# Antibody mutations against a Pseudomonadota pathogenicity locus protein

The target, pathogenicity locus from Pseudomonadota: MAFSESERQRLLALKGVGETVIARLEQAGYGSLNALAGADPARICAQVAGMLRASCWGNSPQARAAISAIVGLANTTSHPP

The starting antibody Fv (heavy chain H: and light chain L:, each numbered sequentially): VH: QVQLVQSGAEVKKPGASVKVSCKASGYTFTDFYMNWMRQAPGQGLEWMGWINAYDGETTYADKFQGRVTFTLDTSISTAYMELSRLRSDDTAVYYCARTSDNVEPFGLEYWGQGTLVTVSS VL: DVVMTQSPLSLPVTLGQPASISCRSSQSLDDGYGFNYLHWYLQKPGQSPQLLIYLASNRASGVPDRFSGSGSGTDFTLKISRVEAEDVGVYYCMQSLEPPFTFGQGTKLEIK

Computed backbone of the complex, before any changes:
Amino acid sequence: MAFSESERQRLLALKGVGETVIARLEQAGYGSLNALAGADPARICAQVAGMLRASCWGNSPQARAAISAIVGLANTTSHPP
Amino acid sequence: QVQLVQSGAEVKKPGASVKVSCKASGYTFTDFYMNWMRQAPGQGLEWMGWINAYDGETTYADKFQGRVTFTLDTSISTAYMELSRLRSDDTAVYYCARTSDNVEPFGLEYWGQGTLVTVSS
Amino acid sequence: DVVMTQSPLSLPVTLGQPASISCRSSQSLDDGYGFNYLHWYLQKPGQSPQLLIYLASNRASGVPDRFSGSGSGTDFTLKISRVEAEDVGVYYCMQSLEPPFTFGQGTKLEIK
């Protein structure tokens, strides 16, 4: 499952969010902002760390900040005009 | 135009310490890891460790644990590497380098110009 | 520690001819999702290393398309389709899956 191109561009505009974070979310099964609305960034980071046995994701403040920004965007996007 | 500019060459005696600076520009310093490598004359590259400029957390290669300290001054976007109890086999060019990605270690995209440290009696 | 072994260590090449450098790791560099934490650098004479290839096969910005990387797991290759004079220097592979991050011994490419 993959983010749409328009969602991808919105994600890439967030501070600290690059291709890597987006790829990891897709690998973890997240492919839309709607799926991330109301999510807990700490639990998403733990999920990614668990799937990657030899990664620095487990205690990365950059990863946590990036996921928090994405969840924040998702929360505002789930609020229709 | 990311740049990493290192401090000048140093000559030290065995048993002394050296502190090399690495001043960053052209990017948000606190978003990335800073790595330190060295290269003995005519030899290959050796990773010494890294510091996360976001929170100051360090990882040192076991070989240098107890002798090396990485620090930061975020107000001037500068990282420091201090190596103590110098030996002649610490003679090398020391490099700082920034990771390409802010989260994962996907290679070392930008390198400083290198700092020659010579340890001789 | 992950040991990185390069071959050959010395590579004389005729201008315009292809070149190939092998890098082997003592354990798999695949994260289980297809990212291989293997990177290639060129250190030209008198210069700092520069990144050529990251994650086994991706060219870094500004790197000519005559450079390509391939491989997965423990076995990786850097290829130069047509060697130019500016390609002279020492090539290093590096793994960044597990600290301490480790480099191969280097391959010195020279024009013969």

However plausible they look, all structures and binding effects here are computed predictions, not measurements.

## Trial 1: H:D31->I + L:F35->G

Problem: After H:D31->I + L:F35->G, does predicted binding go down?

Solution: Yes, it goes down. In CDR-H1, H:I31 keeps a backbone hydrogen bond to target Q62 and adds packing against A65. In CDR-L1, glycine removes the ring that rested on target R24. The pose shifts, and H:N52 loses its hydrogen bond to Q62. Neither mutation can be blamed alone, and the starting design remains the incumbent.

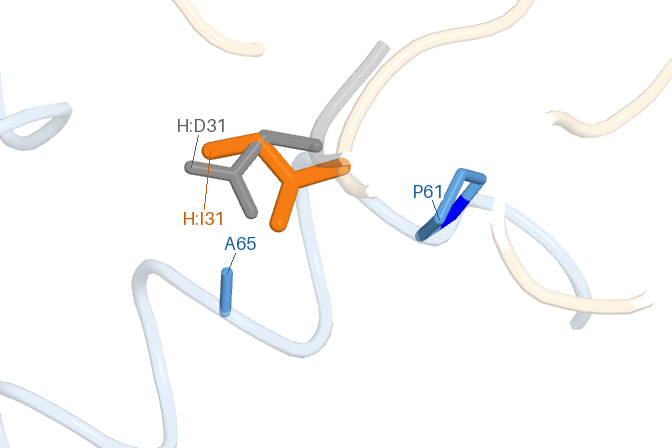
H:D31->I near target P61 and A65, with the old binder overlaid on the new pose (old side chain gray, new orange, target blue). Only one of the repeated predictions is pictured each time, with dashes for its possible hydrogen bonds; the text counts only contacts that most of the models share.

## Trial 2: H:F32->Y + L:Y33->V

Problem: A replacement must at least match the incumbent. Does H:F32->Y + L:Y33->V clear that bar?

Solution: Yes, it is predicted to surpass it. Either ring at H:32 only grazes target Q62. The smaller L:V33 keeps packing against target Q27 and L52 but leaves M51, while the backbones of L:D30 and L:D31 gain hydrogen bonds to target R53. Both mutations carry forward.

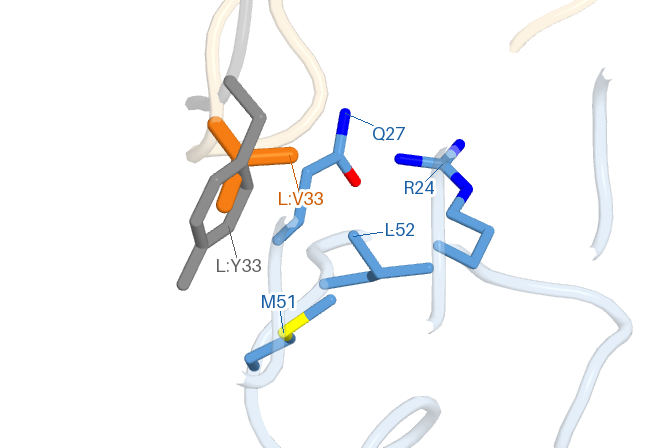
L:Y33->V beside target R24, Q27, M51 and L52.

## Trial 3: H:F29->L + L:F35->L

Problem: Does H:F29->L + L:F35->L bind more tightly than the incumbent?

Solution: No, predicted binding is far weaker. Neither residue at H:29 has a lasting target contact, and L:L35 hardly reaches target R24. The H:D31 bond to Q62 and L:V33 packing against Q27 disappear. A flat ring may support arginine better, though H:F29 could also matter by bracing its loop.

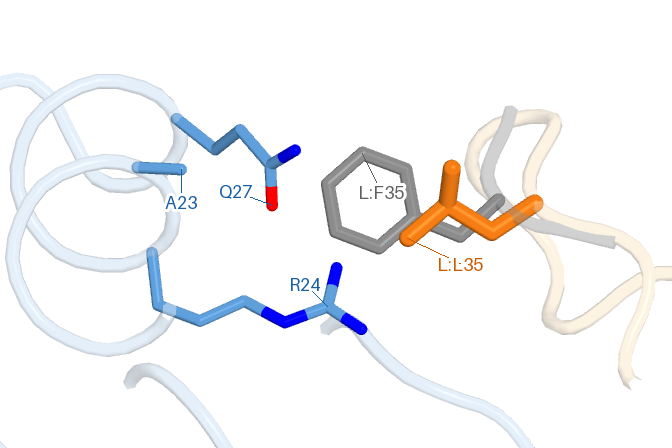
L:F35->L beside target A23, R24 and Q27.

## Trial 4: L:V33->Y

Problem: Does L:V33->Y lower predicted binding?

Solution: Yes, it does. Restoring tyrosine recovers contact with target M51 but costs the backbone hydrogen bond between L:D31 and target R53. This reversal isolates a benefit of valine, which perhaps lets CDR-L1 settle closer than a rigid ring allows.

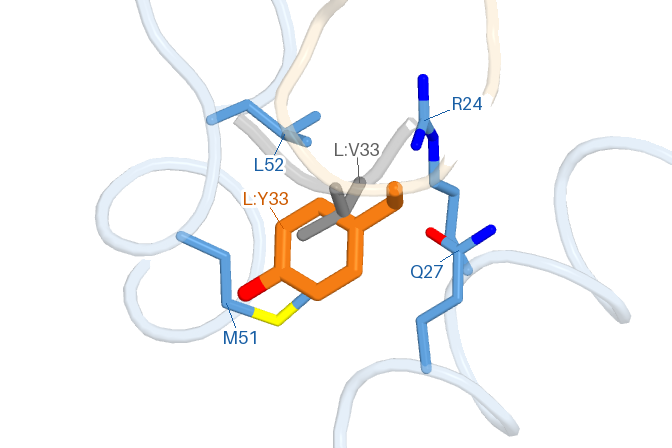
L:V33->Y beside target R24, Q27, M51 and L52.

## Trial 5: H:Y32->H + H:N102->Y

Problem: Is H:Y32->H + H:N102->Y at least as good as the incumbent?

Solution: No, it is predicted to fall far short. H:32 still only brushes target Q62. In CDR-H3, tyrosine replaces the hydrogen bonds from H:N102 to target G16 and Q62 with packing, and neighboring H:D101 loses target T20. The added bulk may displace this loop, but the mutations are not separated.

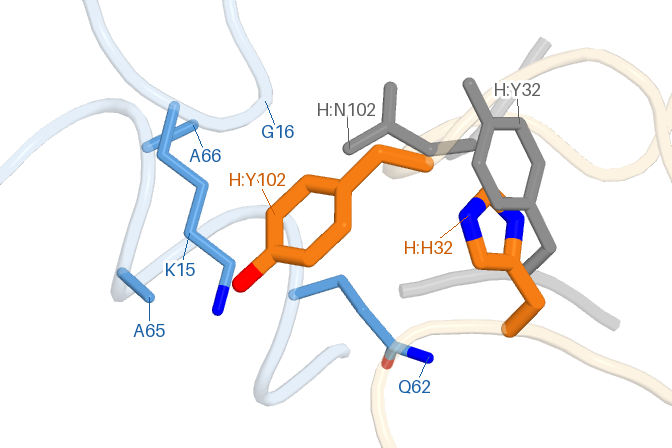
H:N102->Y and H:Y32->H near target K15, G16, Q62, A65 and A66.

## Trial 6: H:N52->D + H:F106->W

Problem: Does H:N52->D + H:F106->W tighten binding?

Solution: No, modelled binding is much weaker. H:D52 still hydrogen-bonds to target Q62, and H:W106 still rests against T20. Elsewhere, H:N102 loses its bond to Q62 and L:V33 leaves target L52. Added charge or bulk may be responsible, but the direct contacts do not explain the drop.

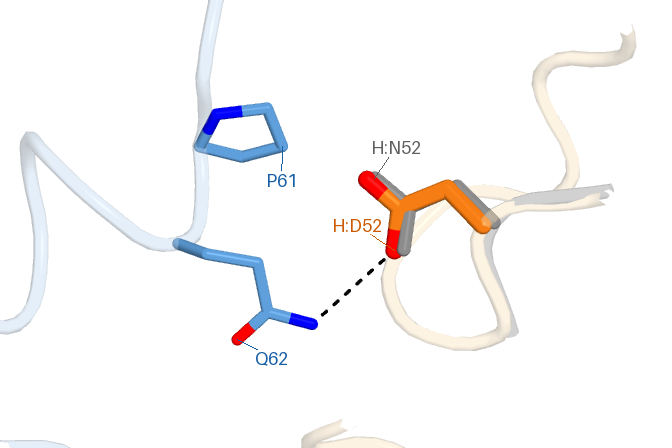
H:N52->D beside target P61 and Q62.

## Trial 7: H:D55->E

Problem: After H:D55->E, does predicted binding fall?

Solution: Yes, it falls. The longer acid in CDR-H2 touches target P61 just as aspartate does. The H:N102 bond to Q62 and the L:V33 contact with target L52 are lost, but nothing at the mutated site accounts for the result.

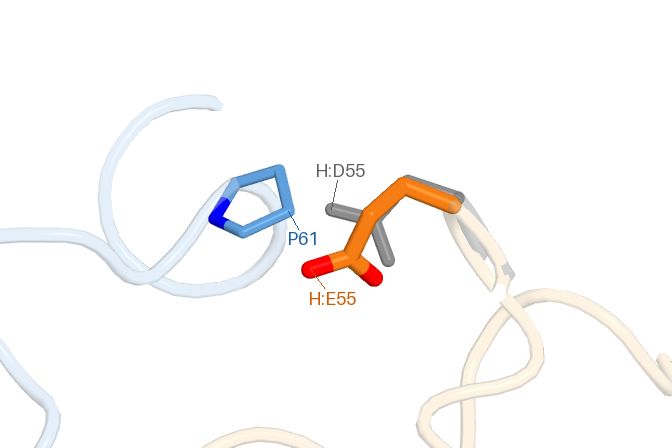
H:D55->E beside target P61.

## Trial 8: H:Y33->H

Problem: Does H:Y33->H meet the incumbent's standard?

Solution: Yes, and its predicted binding exceeds it. Both rings in CDR-H1 merely skim target Q62, and H:N102 loses its backbone bond to that residue, so the contacts leave the gain unexplained. H:H33 joins the incumbent.

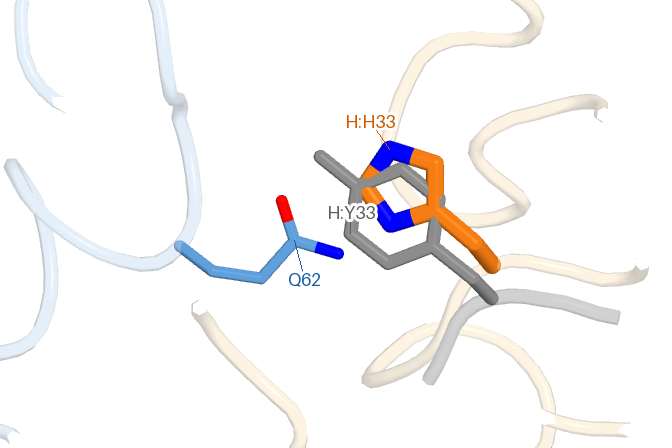
H:Y33->H beside target Q62.

## Trial 9: H:D55->Y + H:F106->V

Problem: Does H:D55->Y + H:F106->V hold the target more tightly?

Solution: No, computed binding is far weaker. H:Y55 packs against target P61, which aspartate now only grazes, but the small H:V106 nearly loses T20. Light-chain contacts with target L52 and A54 also go. Poorer coverage of T20 is one possible cause.

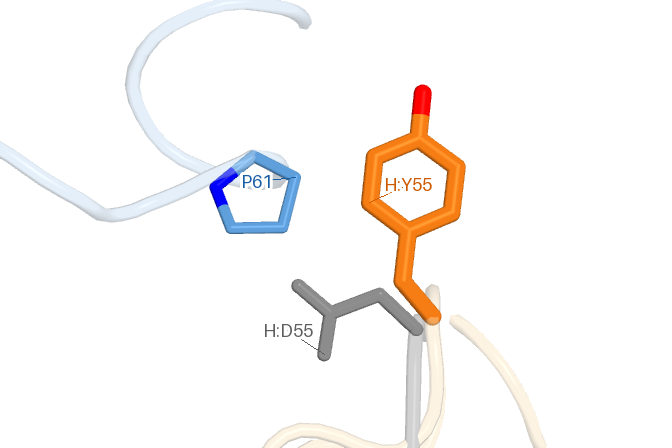
H:D55->Y beside target P61.

## Trial 10: H:E104->R

Problem: Does predicted binding drop after H:E104->R?

Solution: Yes, sharply. In CDR-H3, H:E104 forms a salt bridge with target R24, hydrogen-bonds to W57, and packs against T20 and W57. Arginine would put like charges together, which is probably unfavorable. The variant has no reliable pose, so its contacts are unknown.

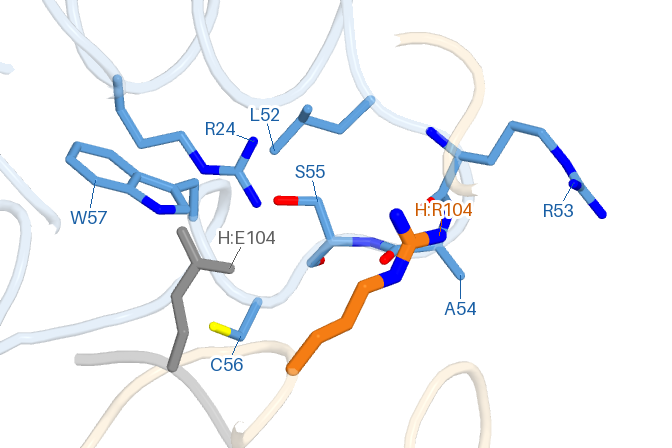
H:E104->R overlaid on the earlier design's pose, near target R24 and L52 through W57.

## Trial 11: H:E104->D

Problem: Does H:E104->D at least equal the incumbent?

Solution: No, predicted binding falls far short. Aspartate keeps the salt bridge to target R24, the hydrogen bond to W57 and contact with T20. However, it stops packing against W57, and L:E98 leaves target A54. Charge alone seems insufficient: glutamate's extra methylene probably supplies both reach and packing.

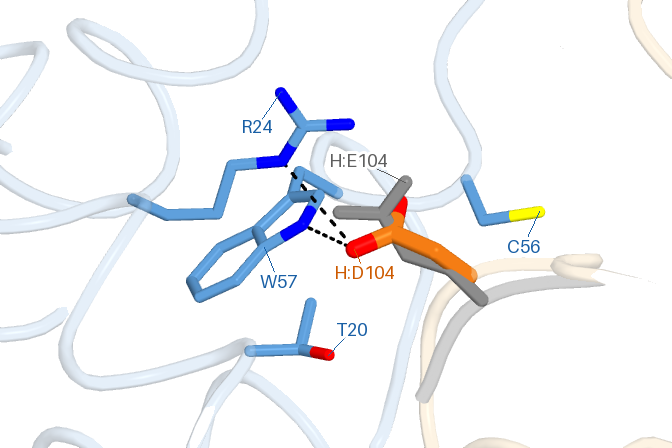
H:E104->D beside target T20, R24, C56 and W57.

## Trial 12: H:N52->V + H:E104->Q

Problem: Is binding tighter with H:N52->V + H:E104->Q?

Solution: No, it is predicted to be far weaker, and the binder cannot be placed reliably. Valine lacks the polar side chain of H:N52, which bonds to target Q62, and neutral glutamine cannot form a salt bridge with R24. Either loss could contribute.

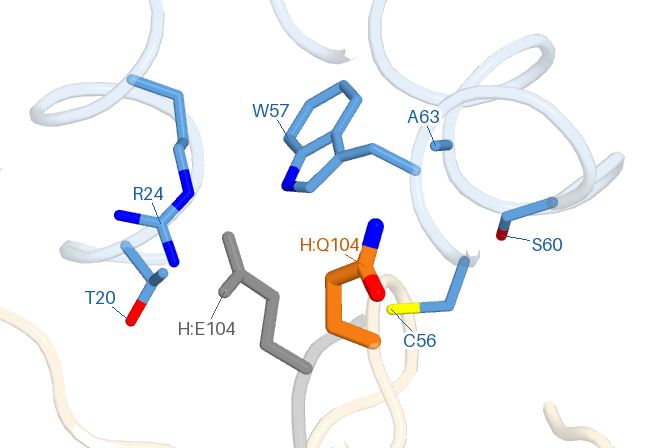
H:E104->Q near target T20, R24, C56, W57, S60 and A63.

## Trial 13: H:Y54->K + H:E104->W

Problem: Does H:Y54->K + H:E104->W reduce predicted binding?

Solution: Yes, greatly, and no trustworthy pose emerges. Lysine removes the ring lying against target P61 and Q62, while tryptophan replaces the acid facing R24 with uncharged bulk. The failure fits a need for H:E104, although lysine's share is unknown.

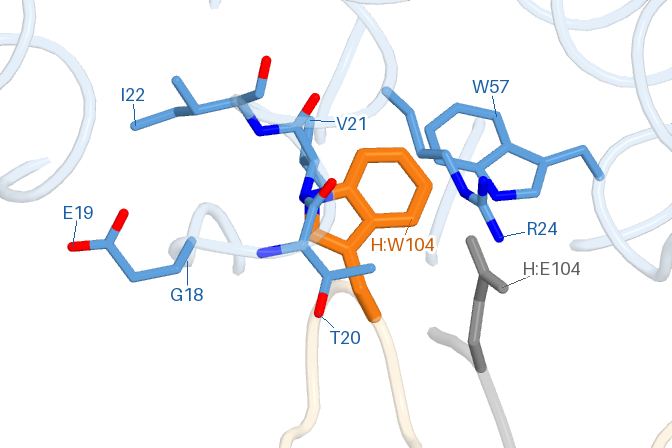
H:E104->W overlaid on the earlier design's pose, near target G18 through I22, R24 and W57.

## Trial 14: H:P105->N

Problem: Does H:P105->N measure up to the incumbent?

Solution: No, modelled binding falls far below it. Proline only brushes target C56, asparagine makes no lasting contact, and H:Y54 loses its packing against Q62. Proline's restricted backbone may hold CDR-H3 in shape, positioning the adjacent H:E104.

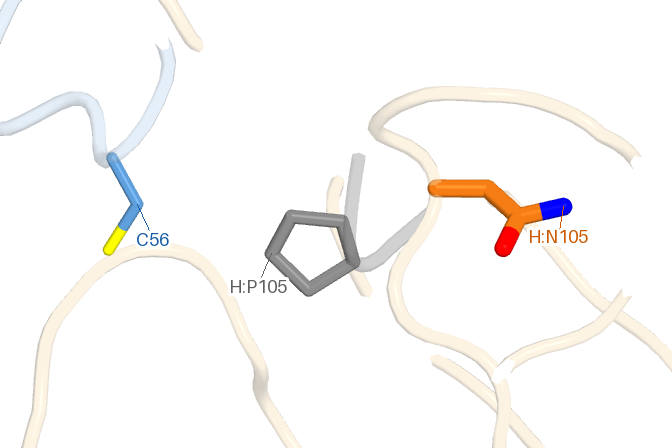
H:P105->N beside target C56.

## Trial 15: L:V33->M

Problem: Does L:V33->M bind more tightly than the incumbent?

Solution: No, predicted binding is essentially unchanged. Like tyrosine, methionine reaches target M51 as well as Q27 and L52, but the backbone bonds to R53 survive, perhaps because it is flexible. Touching M51 brings no evident gain, and valine stays.

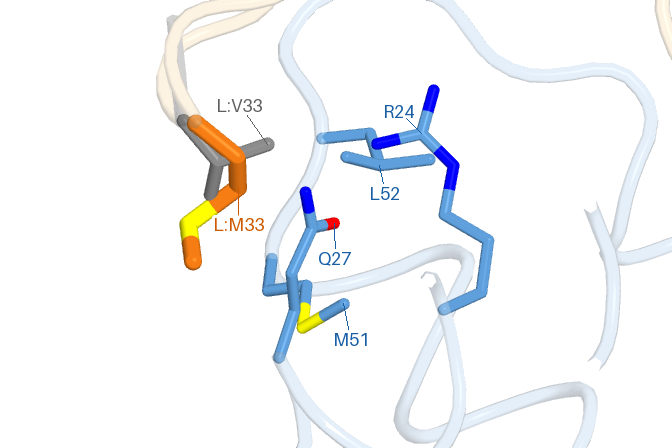
L:V33->M beside target R24, Q27, M51 and L52.

## Trial 16: L:F35->I

Problem: After L:F35->I, does predicted binding decline?

Solution: Yes, it declines. Isoleucine scarcely meets target R24, and L:V33 loses Q27. Hydrophobicity alone appears inadequate here, since a branched side chain lacks the flat face that phenylalanine offers arginine.

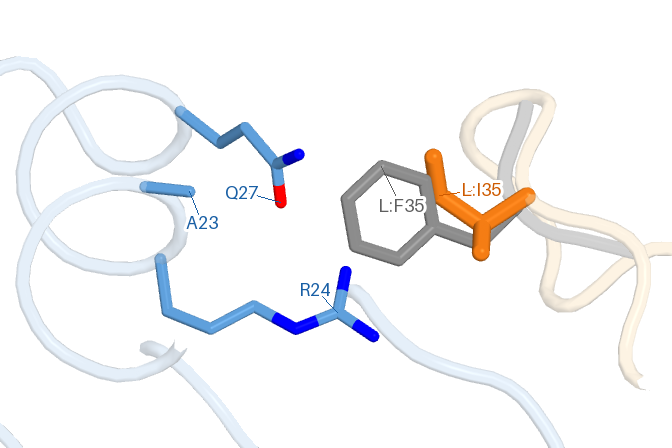
L:F35->I beside target A23, R24 and Q27.

## Trial 17: L:Y37->T

Problem: Does L:Y37->T reach the incumbent's level?

Solution: Yes, it is predicted to roughly match it. The shorter threonine loses the hydrogen bond to target R24. Light-chain packing moves from target L52 and A54 to M51 and A23, possibly compensating. The incumbent keeps tyrosine.

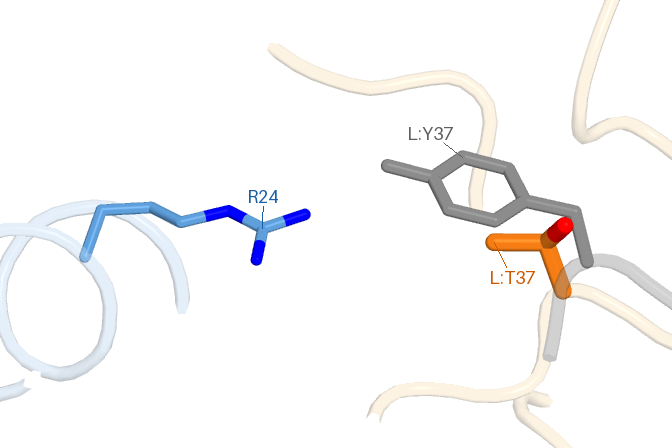
L:Y37->T beside target R24.

## Trial 18: L:F35->D + L:L97->H

Problem: Does L:F35->D + L:L97->H strengthen binding?

Solution: No, expected binding is weaker. L:D35 trades packing against target R24 for a salt bridge. In CDR-L3, histidine retains leucine's contact with target A54, but L:E98 loses its own. Already paired with H:E104 and L:D31, R24 may gain less from another acid than from a ring, though histidine could share the blame.

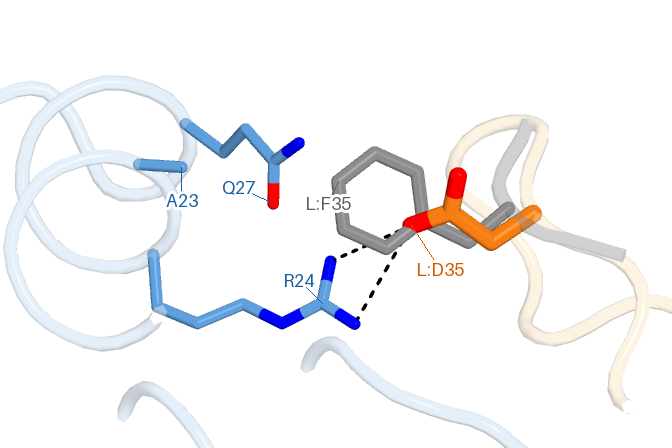
L:F35->D beside target A23, R24 and Q27.

## The final design: H:F32->Y + H:Y33->H + L:Y33->V

The best design comes from trial 8 and is predicted to bind far better than the start, with a confidently modelled interface.

Its sequence: VH: QVQLVQSGAEVKKPGASVKVSCKASGYTFTDYHMNWMRQAPGQGLEWMGWINAYDGETTYADKFQGRVTFTLDTSISTAYMELSRLRSDDTAVYYCARTSDNVEPFGLEYWGQGTLVTVSS VL: DVVMTQSPLSLPVTLGQPASISCRSSQSLDDGVGFNYLHWYLQKPGQSPQLLIYLASNRASGVPDRFSGSGSGTDFTLKISRVEAEDVGVYYCMQSLEPPFTFGQGTKLEIK

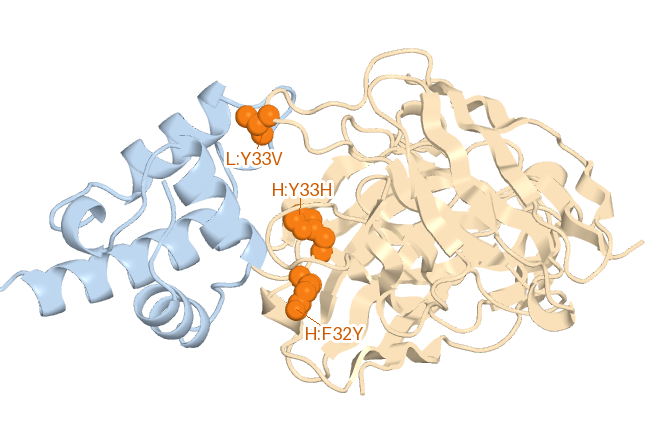
The final complex, with the target pale blue, the binder pale orange and the mutated side chains as orange spheres.

## What this target wants

The predictions favor glutamate at H:104, with the charge to pair with target R24 and the length to pack against W57, and proline beside it at H:105. Around R24, they favor a ring at L:35, whereas the L:Y37 hydrogen bond appears dispensable. At L:33, valine or methionine covers target Q27 and L52 while preserving the backbone bonds to R53. Histidine is preferred to tyrosine at H:33, for unclear reasons.

Paired mutations give less certain support for keeping asparagines at H:52 and H:102, which bond to target Q62 and G16, and rings at H:54 and H:106, which cover P61 and T20.

The predictions discourage shortening, neutralizing or reversing the charge of H:E104, replacing H:P105, and removing the L:F35 ring, even in exchange for a salt bridge.